The target is an organic solvent tolerance-like N-terminal domain-containing protein from Sulfurimonas sp.

Target sequence, possibly a single domain: MLGSAATRYSNRYTVQNIDYTDNEKEEYIANMKAQHGIYKDNIVTLSGNVAYVRDDGLTFKTQKAVYKKKTSSVVSDVGYVAYLNDSIIKGSYIRYNNKKNRIFSKNVRAKIELQER

Starting antibody Fv, numbered sequentially along each chain: VH: DVQLQESGPSLVKPSQTLSLTCSVTGDSVTRGSWSWIRKFPGNRLEYMGYVTSRGSTYYNPSLKSRISITRDTSKNQYYLDLNSVTTEDTATYYCANRAANYWGQGTLVTVSA VL: DIVLTQSPATLSVTPGNSVSLSCRASQSVEELMHWYQQKSHESPRLLIKYLNILESGIPSRFRGRGRGTRFRLSINSVETEDFGMYFCQQSNSTPRTFGGGTKLEIK

Backbone model:
Amino acid sequence: MLGSAATRYSNRYTVQNIDYTDNEKEEYIANMKAQHGIYKDNIVTLSGNVAYVRDDGLTFKTQKAVYKKKTSSVVSDVGYVAYLNDSIIKGSYIRYNNKKNRIFSKNVRAKIELQER
Amino acid sequence: DVQLQESGPSLVKPSQTLSLTCSVTGDSVTRGSWSWIRKFPGNRLEYMGYVTSRGSTYYNPSLKSRISITRDTSKNQYYLDLNSVTTEDTATYYCANRAANYWGQGTLVTVSA
Amino acid sequence: DIVLTQSPATLSVTPGNSVSLSCRASQSVEELMHWYQQKSHESPRLLIKYLNILESGIPSRFRGRGRGTRFRLSINSVETEDFGMYFCQQSNSTPRTFGGGTKLEIK
């Protein structure tokens, strides 16, 4: 995990100005940015202008996201917006389970770009 | 490492069809969407349209009756045809991917008698 | 069409100072606002996408912000390579439209 500053405590790590690229998957390359990050007890908490960008066209933005390594799940309970090209999805809560490839969200509003032939 | 390059005539007569080619290297025209954008004298930019990975097109309504964007996947190229041009179509023409993080160098096309 | 109005048309600045460029939309474009730089004799270069996400390779001195119909591009501590034209562009409504540009020049 790359950042502009990192601090190790006896029970946690903190990182400032996170800019992390995951290129281990063949389907896409992903980049994660955030102002603050905390790693403790197999839980990563990101806060402050969190942006997750995939090169397959997905962009996801929130102010807080919690990744739990044990369950391979990500939650944002403070609101989010996701873009797939020009389509927009917004909600007040989202949970994504990476192993099951399932999404649960609340208060969803969507604007879907329609394509004509 | 994706690269785009425009080619075609620099001078077209009024009422003719303006035809340009964008050659793509480092990616396939069958992946993603590919667009044409033009810049008029005076720094005004206009988004002309794009072709998707499936071959579907989107055109700016102001150009809809005159514009065609096509591709040749075997040559890894895509094309702009703009019919019935006037001097108002004089502009620098750019090809770019839809996300607009890769652009060609641009080619100036002058429409003049 | 959504009209994007950029101001000022020209902004003169001494390197090292900070600037803010304005883009106003005729109706809400939500967060689908993007910023481009174009230097003389070059193609446009994407700087910022979806309001505030920096494109790869863009220095952190560039920052986008805004809401509703009012958007700004900030450049902290302008460097000599930053001089040129800046365009905002919306993709919320069809057709996609660009602003008229702001020229950033040396004072």

All structures, and the effect of each substitution, are inferred from computational prediction rather than measured.

The first mutant combines heavy Arg98→Lys in CDR-H3 with light Ser93→Tyr in CDR-L3. The starting design has no reliable pose, so neither original residue has assignable contacts. Predicted binding is reduced. The mutant is also poorly placed, leaving the decline unexplained, and the start remains the running best.

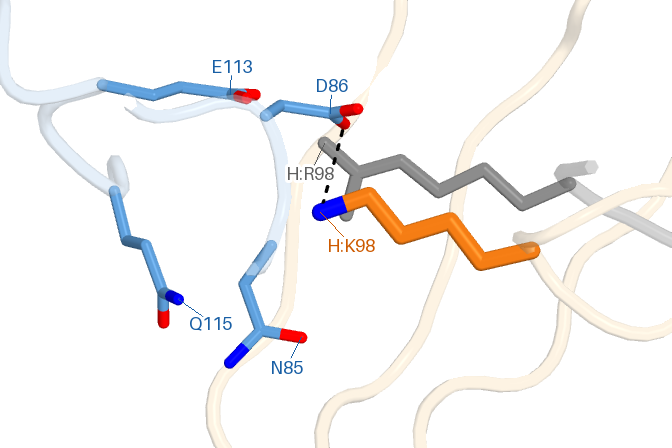
Heavy Arg98→Lys near target Asn85, Asp86, Glu113 and Gln115, with the old side chain gray, the new one orange and target residues blue. These views use one predicted model apiece and draw its polar contacts as dashes; some don't hold up in repeat predictions, and the text doesn't count them.

Heavy Ser56→Lys adds a positive charge to CDR-H2, again at a position without defined contacts. This mutant underperforms the start in silico. No dependable pose emerges to suggest why.

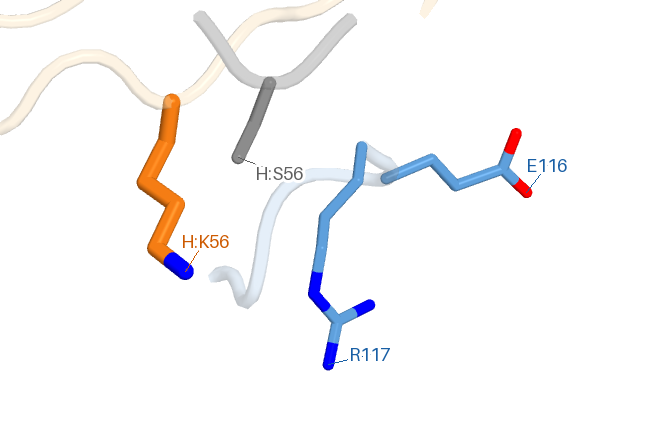
Heavy Ser56→Lys with target Glu116 and Arg117.

Heavy Thr52→Lys/light Asn92→Tyr alters CDR-H2 and CDR-L3 of the still unplaced start. Predicted binding is improved, and the mutant becomes the running best. In the pose that now appears, light Tyr92 packs against target Ile88 and Lys111 and forms a backbone hydrogen bond with Lys111, while heavy Lys52 only grazes target Glu113 and Gln115. An aromatic ring plausibly suits the isoleucine and the lysine's aliphatic stem, although neither substitution is tested alone.

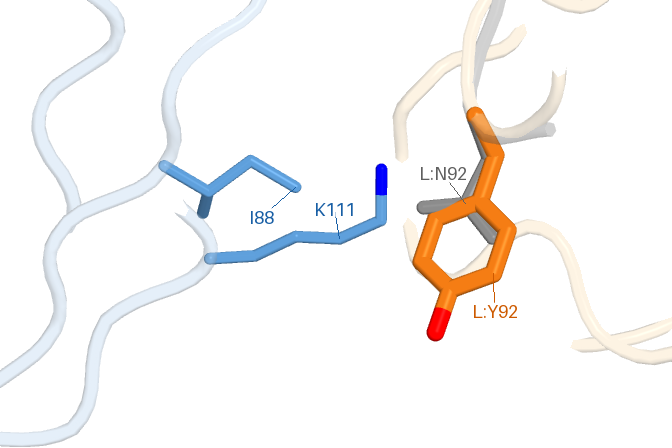
Light Asn92→Tyr with target Ile88 and Lys111.

Light Leu32→Phe/Tyr92→Trp enlarges two side chains that meet target Ile88, with Leu32 in CDR-L1 also resting on target Tyr83. Predicted binding is sharply reduced. The pose becomes uncertain, perhaps because one or both larger rings crowd this surface.

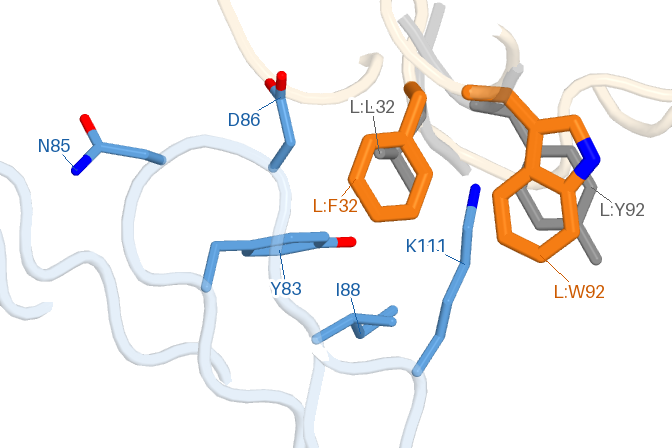
Light Leu32→Phe/Tyr92→Trp with target Tyr83, Ile88 and Lys111.

In light Glu31→Ile/Tyr50→Ile, the original glutamate forms a salt bridge with target Lys61. Tyr50, in CDR-L2, lies against target Thr59 and Tyr83, makes a backbone hydrogen bond with Lys61 and bonds to the backbone of target Asn85. The mutant underperforms by a wide margin in silico. It has no reliable pose, and isoleucine can supply neither the charge nor the aromatic ring that these contacts appear to need.

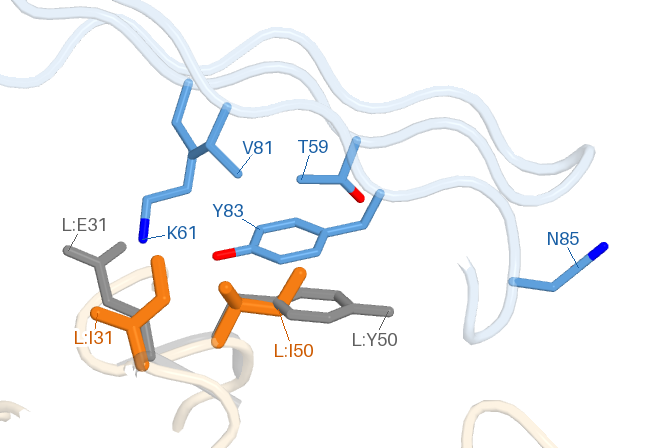
Light Glu31→Ile/Tyr50→Ile, overlaid on the earlier pose, with target Thr59, Lys61, Tyr83 and Asn85.

Light Glu30→Trp/Tyr92→Gln replaces a CDR-L1 glutamate paired with target Lys90 and the ring covering target Ile88 and Lys111. A large reduction in predicted binding follows. The model no longer places the antibody with confidence, which could reflect the lost charge, the lost ring or both.

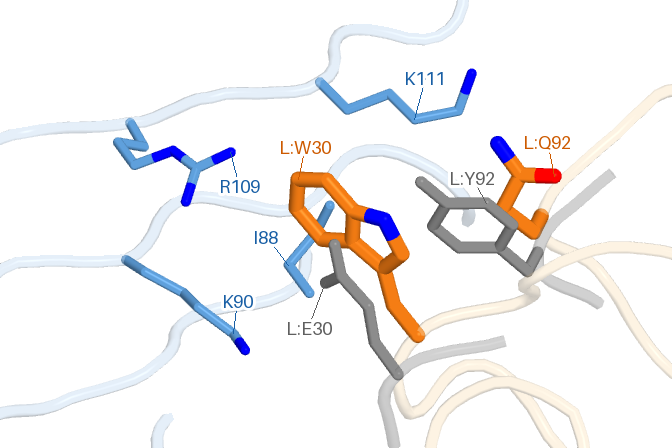
Light Glu30→Trp/Tyr92→Gln with target Ile88, Lys90 and Lys111.

Light Glu30→Asp/Glu31→Asn shortens the partner of target Lys90 and neutralizes that of target Lys61. Predicted binding is reduced, and the pose is again uncertain. Aspartate may lack the reach of glutamate, and asparagine cannot form a salt bridge.

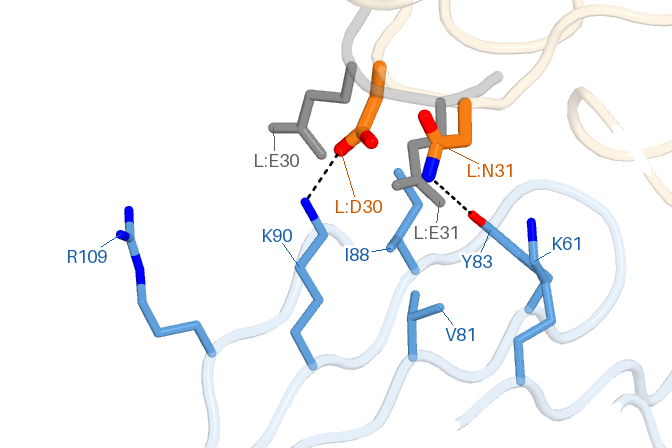
Light Glu30→Asp/Glu31→Asn with target Lys61 and Lys90.

Heavy Tyr59→Ala/Arg98→Ile removes a CDR-H2 ring that brushes target Arg117 and an arginine that bridges to target Asp86 and Glu113. Predicted binding is essentially unchanged, and the running best stands. Neither new residue keeps a steady contact, but heavy Arg31 now meets target Glu27 and Tyr28, and heavy Lys64 meets target Glu116. These gains may offset the losses, suggesting that the heavy chain's contacts are adaptable.

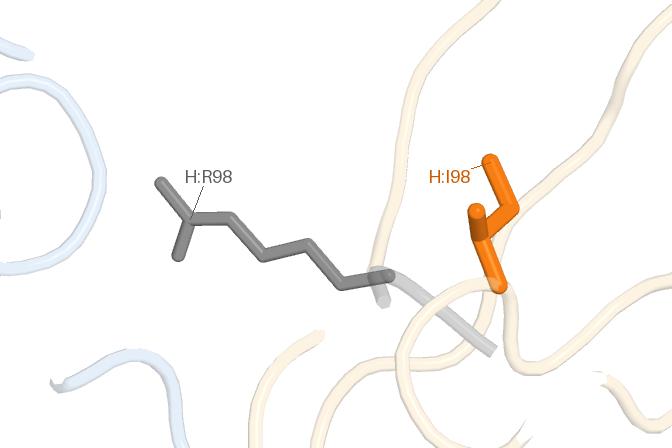
Heavy Arg98→Ile, with the old binder overlaid on the new pose and no target residue near enough to draw.

Light Leu54→Asp/Arg96→Val changes a CDR-L2 residue with a backbone hydrogen bond to target Lys33 and a CDR-L3 arginine paired with target Asp86. In silico, the mutant strongly underperforms. No clear pose remains. Aspartate could in principle keep the backbone bond, so the missing salt bridge is a plausible cause, though not an isolated one.

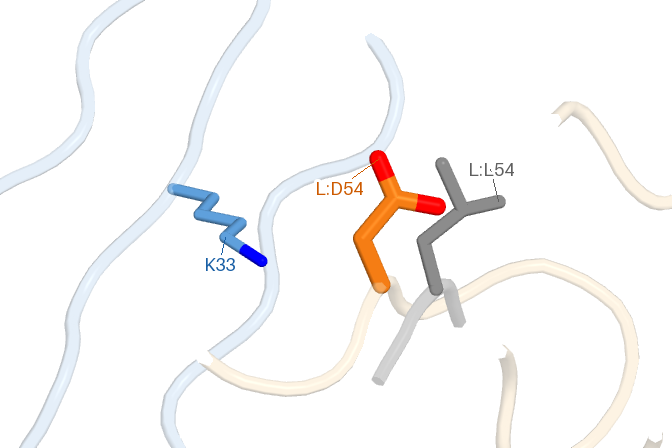
Light Leu54→Asp with target Lys33.

Heavy Tyr59→Phe/light Tyr50→Gln alters the marginal contact with target Arg117 and the ring lying on target Thr59 and Tyr83. Predicted binding is greatly reduced, and the pose becomes unreliable. Because heavy position 59 accepted alanine in an earlier pair, suspicion falls mainly on the loss of light Tyr50.

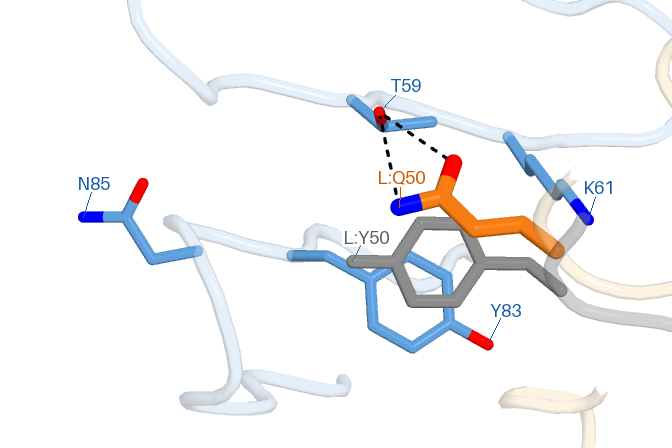
Light Tyr50→Gln with target Thr59, Lys61, Tyr83 and Asn85.

Light Leu32→Lys alone puts a charge where leucine touches target Tyr83 and Ile88. The result is a steep reduction in predicted binding. No pose can be assigned, and a long, charged side chain probably fits this largely nonpolar patch poorly.

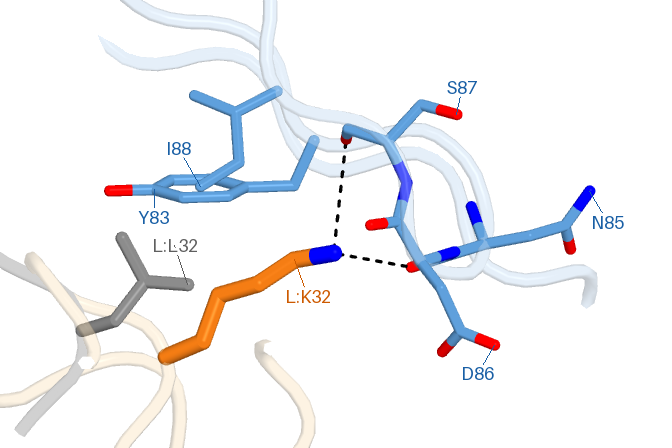
Light Leu32→Lys with target Tyr83, Asp86 and Ile88.

Heavy Tyr59→Leu/light Ile53→Lys again changes the neighbor of target Arg117, along with a CDR-L2 isoleucine packed against target Ala51 and Lys61. The mutant underperforms badly in silico. Its placement is uncertain, but a lysine here would likely trade hydrophobic packing for repulsion from Lys61.

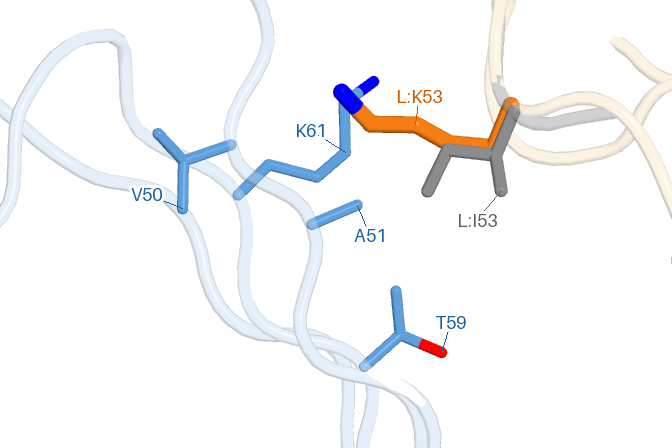
Light Ile53→Lys, overlaid on the earlier pose, with target Ala51, Thr59 and Lys61.

Heavy Arg31→Gly/light Tyr50→Thr removes a CDR-H1 side chain that skims target Asp55 and Asp56 and shrinks the residue spanning target Thr59, Lys61, Tyr83 and Asn85. Predicted binding is reduced. Heavy Gly31 makes no steady contact, while light Thr50 keeps the backbone bond to Lys61 and packs against Lys61 and Tyr83. It no longer reaches Thr59 or Asn85, which may account for part of the decline.

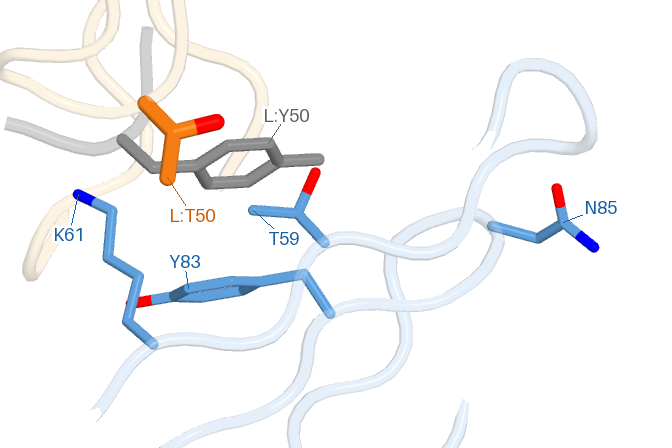
Light Tyr50→Thr with target Thr59, Lys61, Tyr83 and Asn85.

Heavy Ser33→Asp/light Met33→Val changes CDR-H1 and CDR-L1 residues that have no lasting contact with the target. The mutant outperforms the running best in silico and replaces it. Neither new residue makes a steady contact either, so any benefit is presumably indirect, perhaps through loop shape.

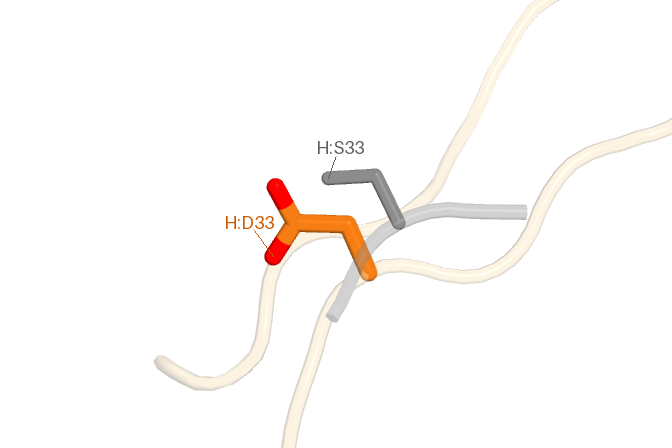
Heavy Ser33→Asp, with no target residue near enough to draw.

Light Leu32→Val shortens a side chain that, in this background, touches target Tyr83, Asp86 and Ile88. Predicted binding is greatly improved, giving a new running best. Val32 packs against Tyr83 alone, while heavy Tyr50 and heavy Arg98 gain hydrogen bonds to target Asp86 and Asn85, respectively. Contacts are lost between heavy Arg98 and target Glu113, heavy Tyr58 and target Glu116, and light Glu31 and target Tyr83. A compact nonpolar residue may let the Asn85–Asp86 loop settle against the antibody, consistent with the poorer results for mutants carrying phenylalanine or lysine here.

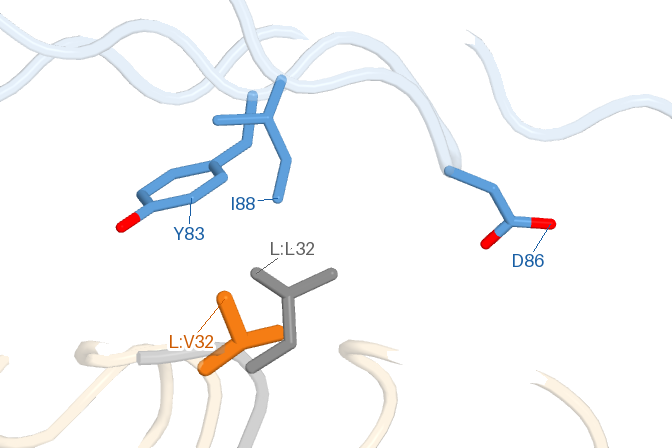
Light Leu32→Val with target Tyr83, Asp86 and Ile88.

Heavy Thr57→Ala/light Tyr92→Arg changes a CDR-H2 residue at the fringe of target Gln115, Glu116 and Arg117, together with the ring on target Ile88 and Lys111. Predicted binding is reduced. Heavy Ala57 still grazes Glu116 and Arg117, and heavy Arg98 packs against target Asp86 and regains its bridge to target Glu113. Light Arg92 preserves the packing and backbone bond but brings a positive charge close to Lys111, a likely penalty.

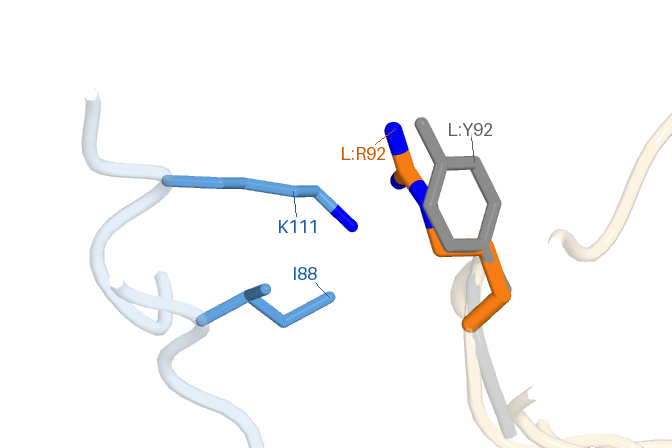
Light Tyr92→Arg with target Ile88 and Lys111.

Heavy Lys52→Asn/Thr57→Ala pairs the same threonine substitution with replacement of a lysine that only skirts target Gln115. Predicted binding is about unchanged, and the mutant is not carried forward. Asn52 has no steady contact, and Ala57 merely brushes target Arg117. The heavy Tyr50 and Arg98 hydrogen bonds to target Asp86 and Asn85 disappear, while Arg98 packs against Asp86 and heavy Arg31 bonds to the backbone of target Glu27. This tolerance points to light Arg92 as the likelier liability in the preceding mutant.

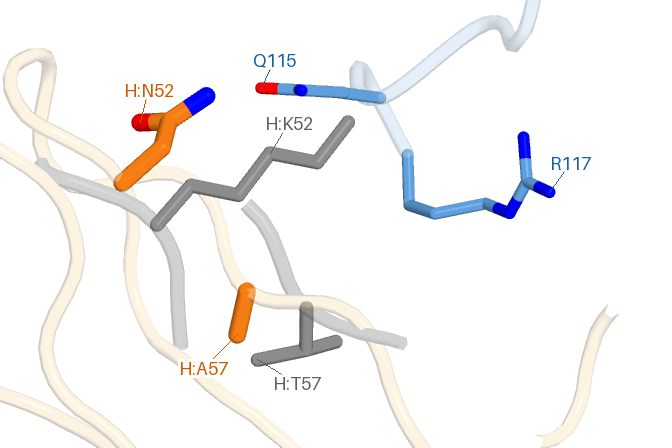
Heavy Lys52→Asn/Thr57→Ala with target Gln115 and Arg117.

Heavy Gly32→Gln adds a side chain at a CDR-H1 position with no steady target contact. The mutant roughly matches the running best in silico and is not adopted. The glutamine also fails to engage the target, which probably explains the lack of effect.

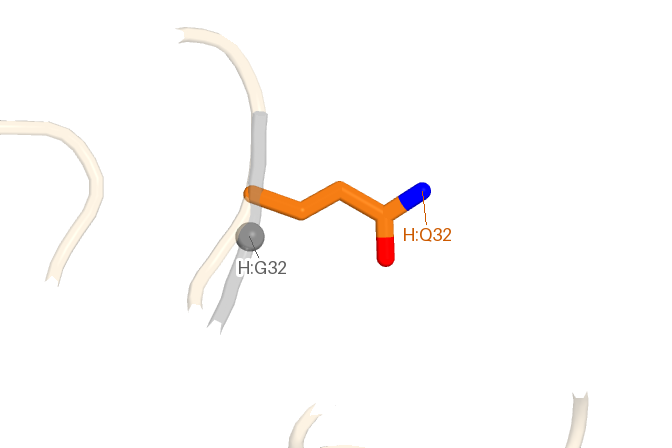
Heavy Gly32→Gln, with no target residue near enough to draw.

The overall best design carries heavy Ser33→Asp/Thr52→Lys and light Leu32→Val/Met33→Val/Asn92→Tyr. It has a confidently modelled interface and far outperforms the start in silico.

Final sequence: VH: DVQLQESGPSLVKPSQTLSLTCSVTGDSVTRGDWSWIRKFPGNRLEYMGYVKSRGSTYYNPSLKSRISITRDTSKNQYYLDLNSVTTEDTATYYCANRAANYWGQGTLVTVSA VL: DIVLTQSPATLSVTPGNSVSLSCRASQSVEEVVHWYQQKSHESPRLLIKYLNILESGIPSRFRGRGRGTRFRLSINSVETEDFGMYFCQQSYSTPRTFGGGTKLEIK

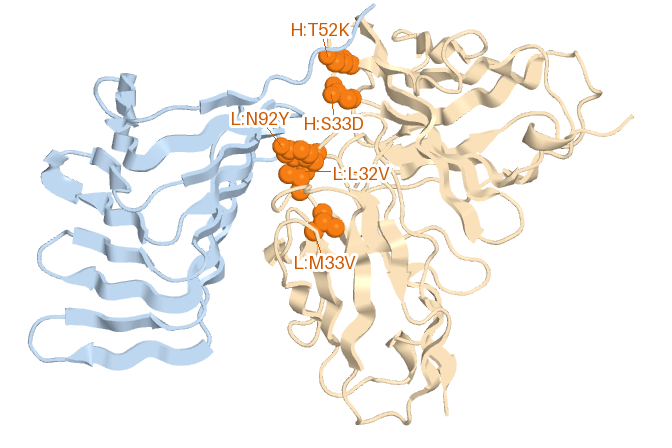
The final complex, with the target pale blue, the binder pale orange and side chains that differ from the start as orange spheres.

The predictions favor a binder whose light chain covers the target's strands with nonpolar side chains and meets their lysines with acids. Light Tyr50 lies on target Thr59 and Tyr83, light Tyr92 on target Ile88 and Lys111, and light Ile53 on target Ala51, Val53 and Lys61. Light position 32, against target Tyr83, does best with a small hydrophobic residue, the clearest gain from a single substitution. Light Glu30 and Glu31 pair with target Lys90 and Lys61, and light Asn52 and the backbone of light Leu54 add hydrogen bonds to target Lys61 and Lys33.

Target Asp86 calls for positive and polar partners, supplied by light Arg96, heavy Arg98 and heavy Tyr50, although heavy Arg98 appears replaceable in at least one setting. The CDR-H2 contacts with target Gln115 to Arg117 seem more forgiving. The predictions disfavor bulk or positive charge at light position 32, positive charge beside target Lys61 or Lys111, and loss of light Tyr50, Tyr92, Glu30, Glu31 or Arg96. Most of these preferences come from paired substitutions, so the share belonging to each residue remains uncertain.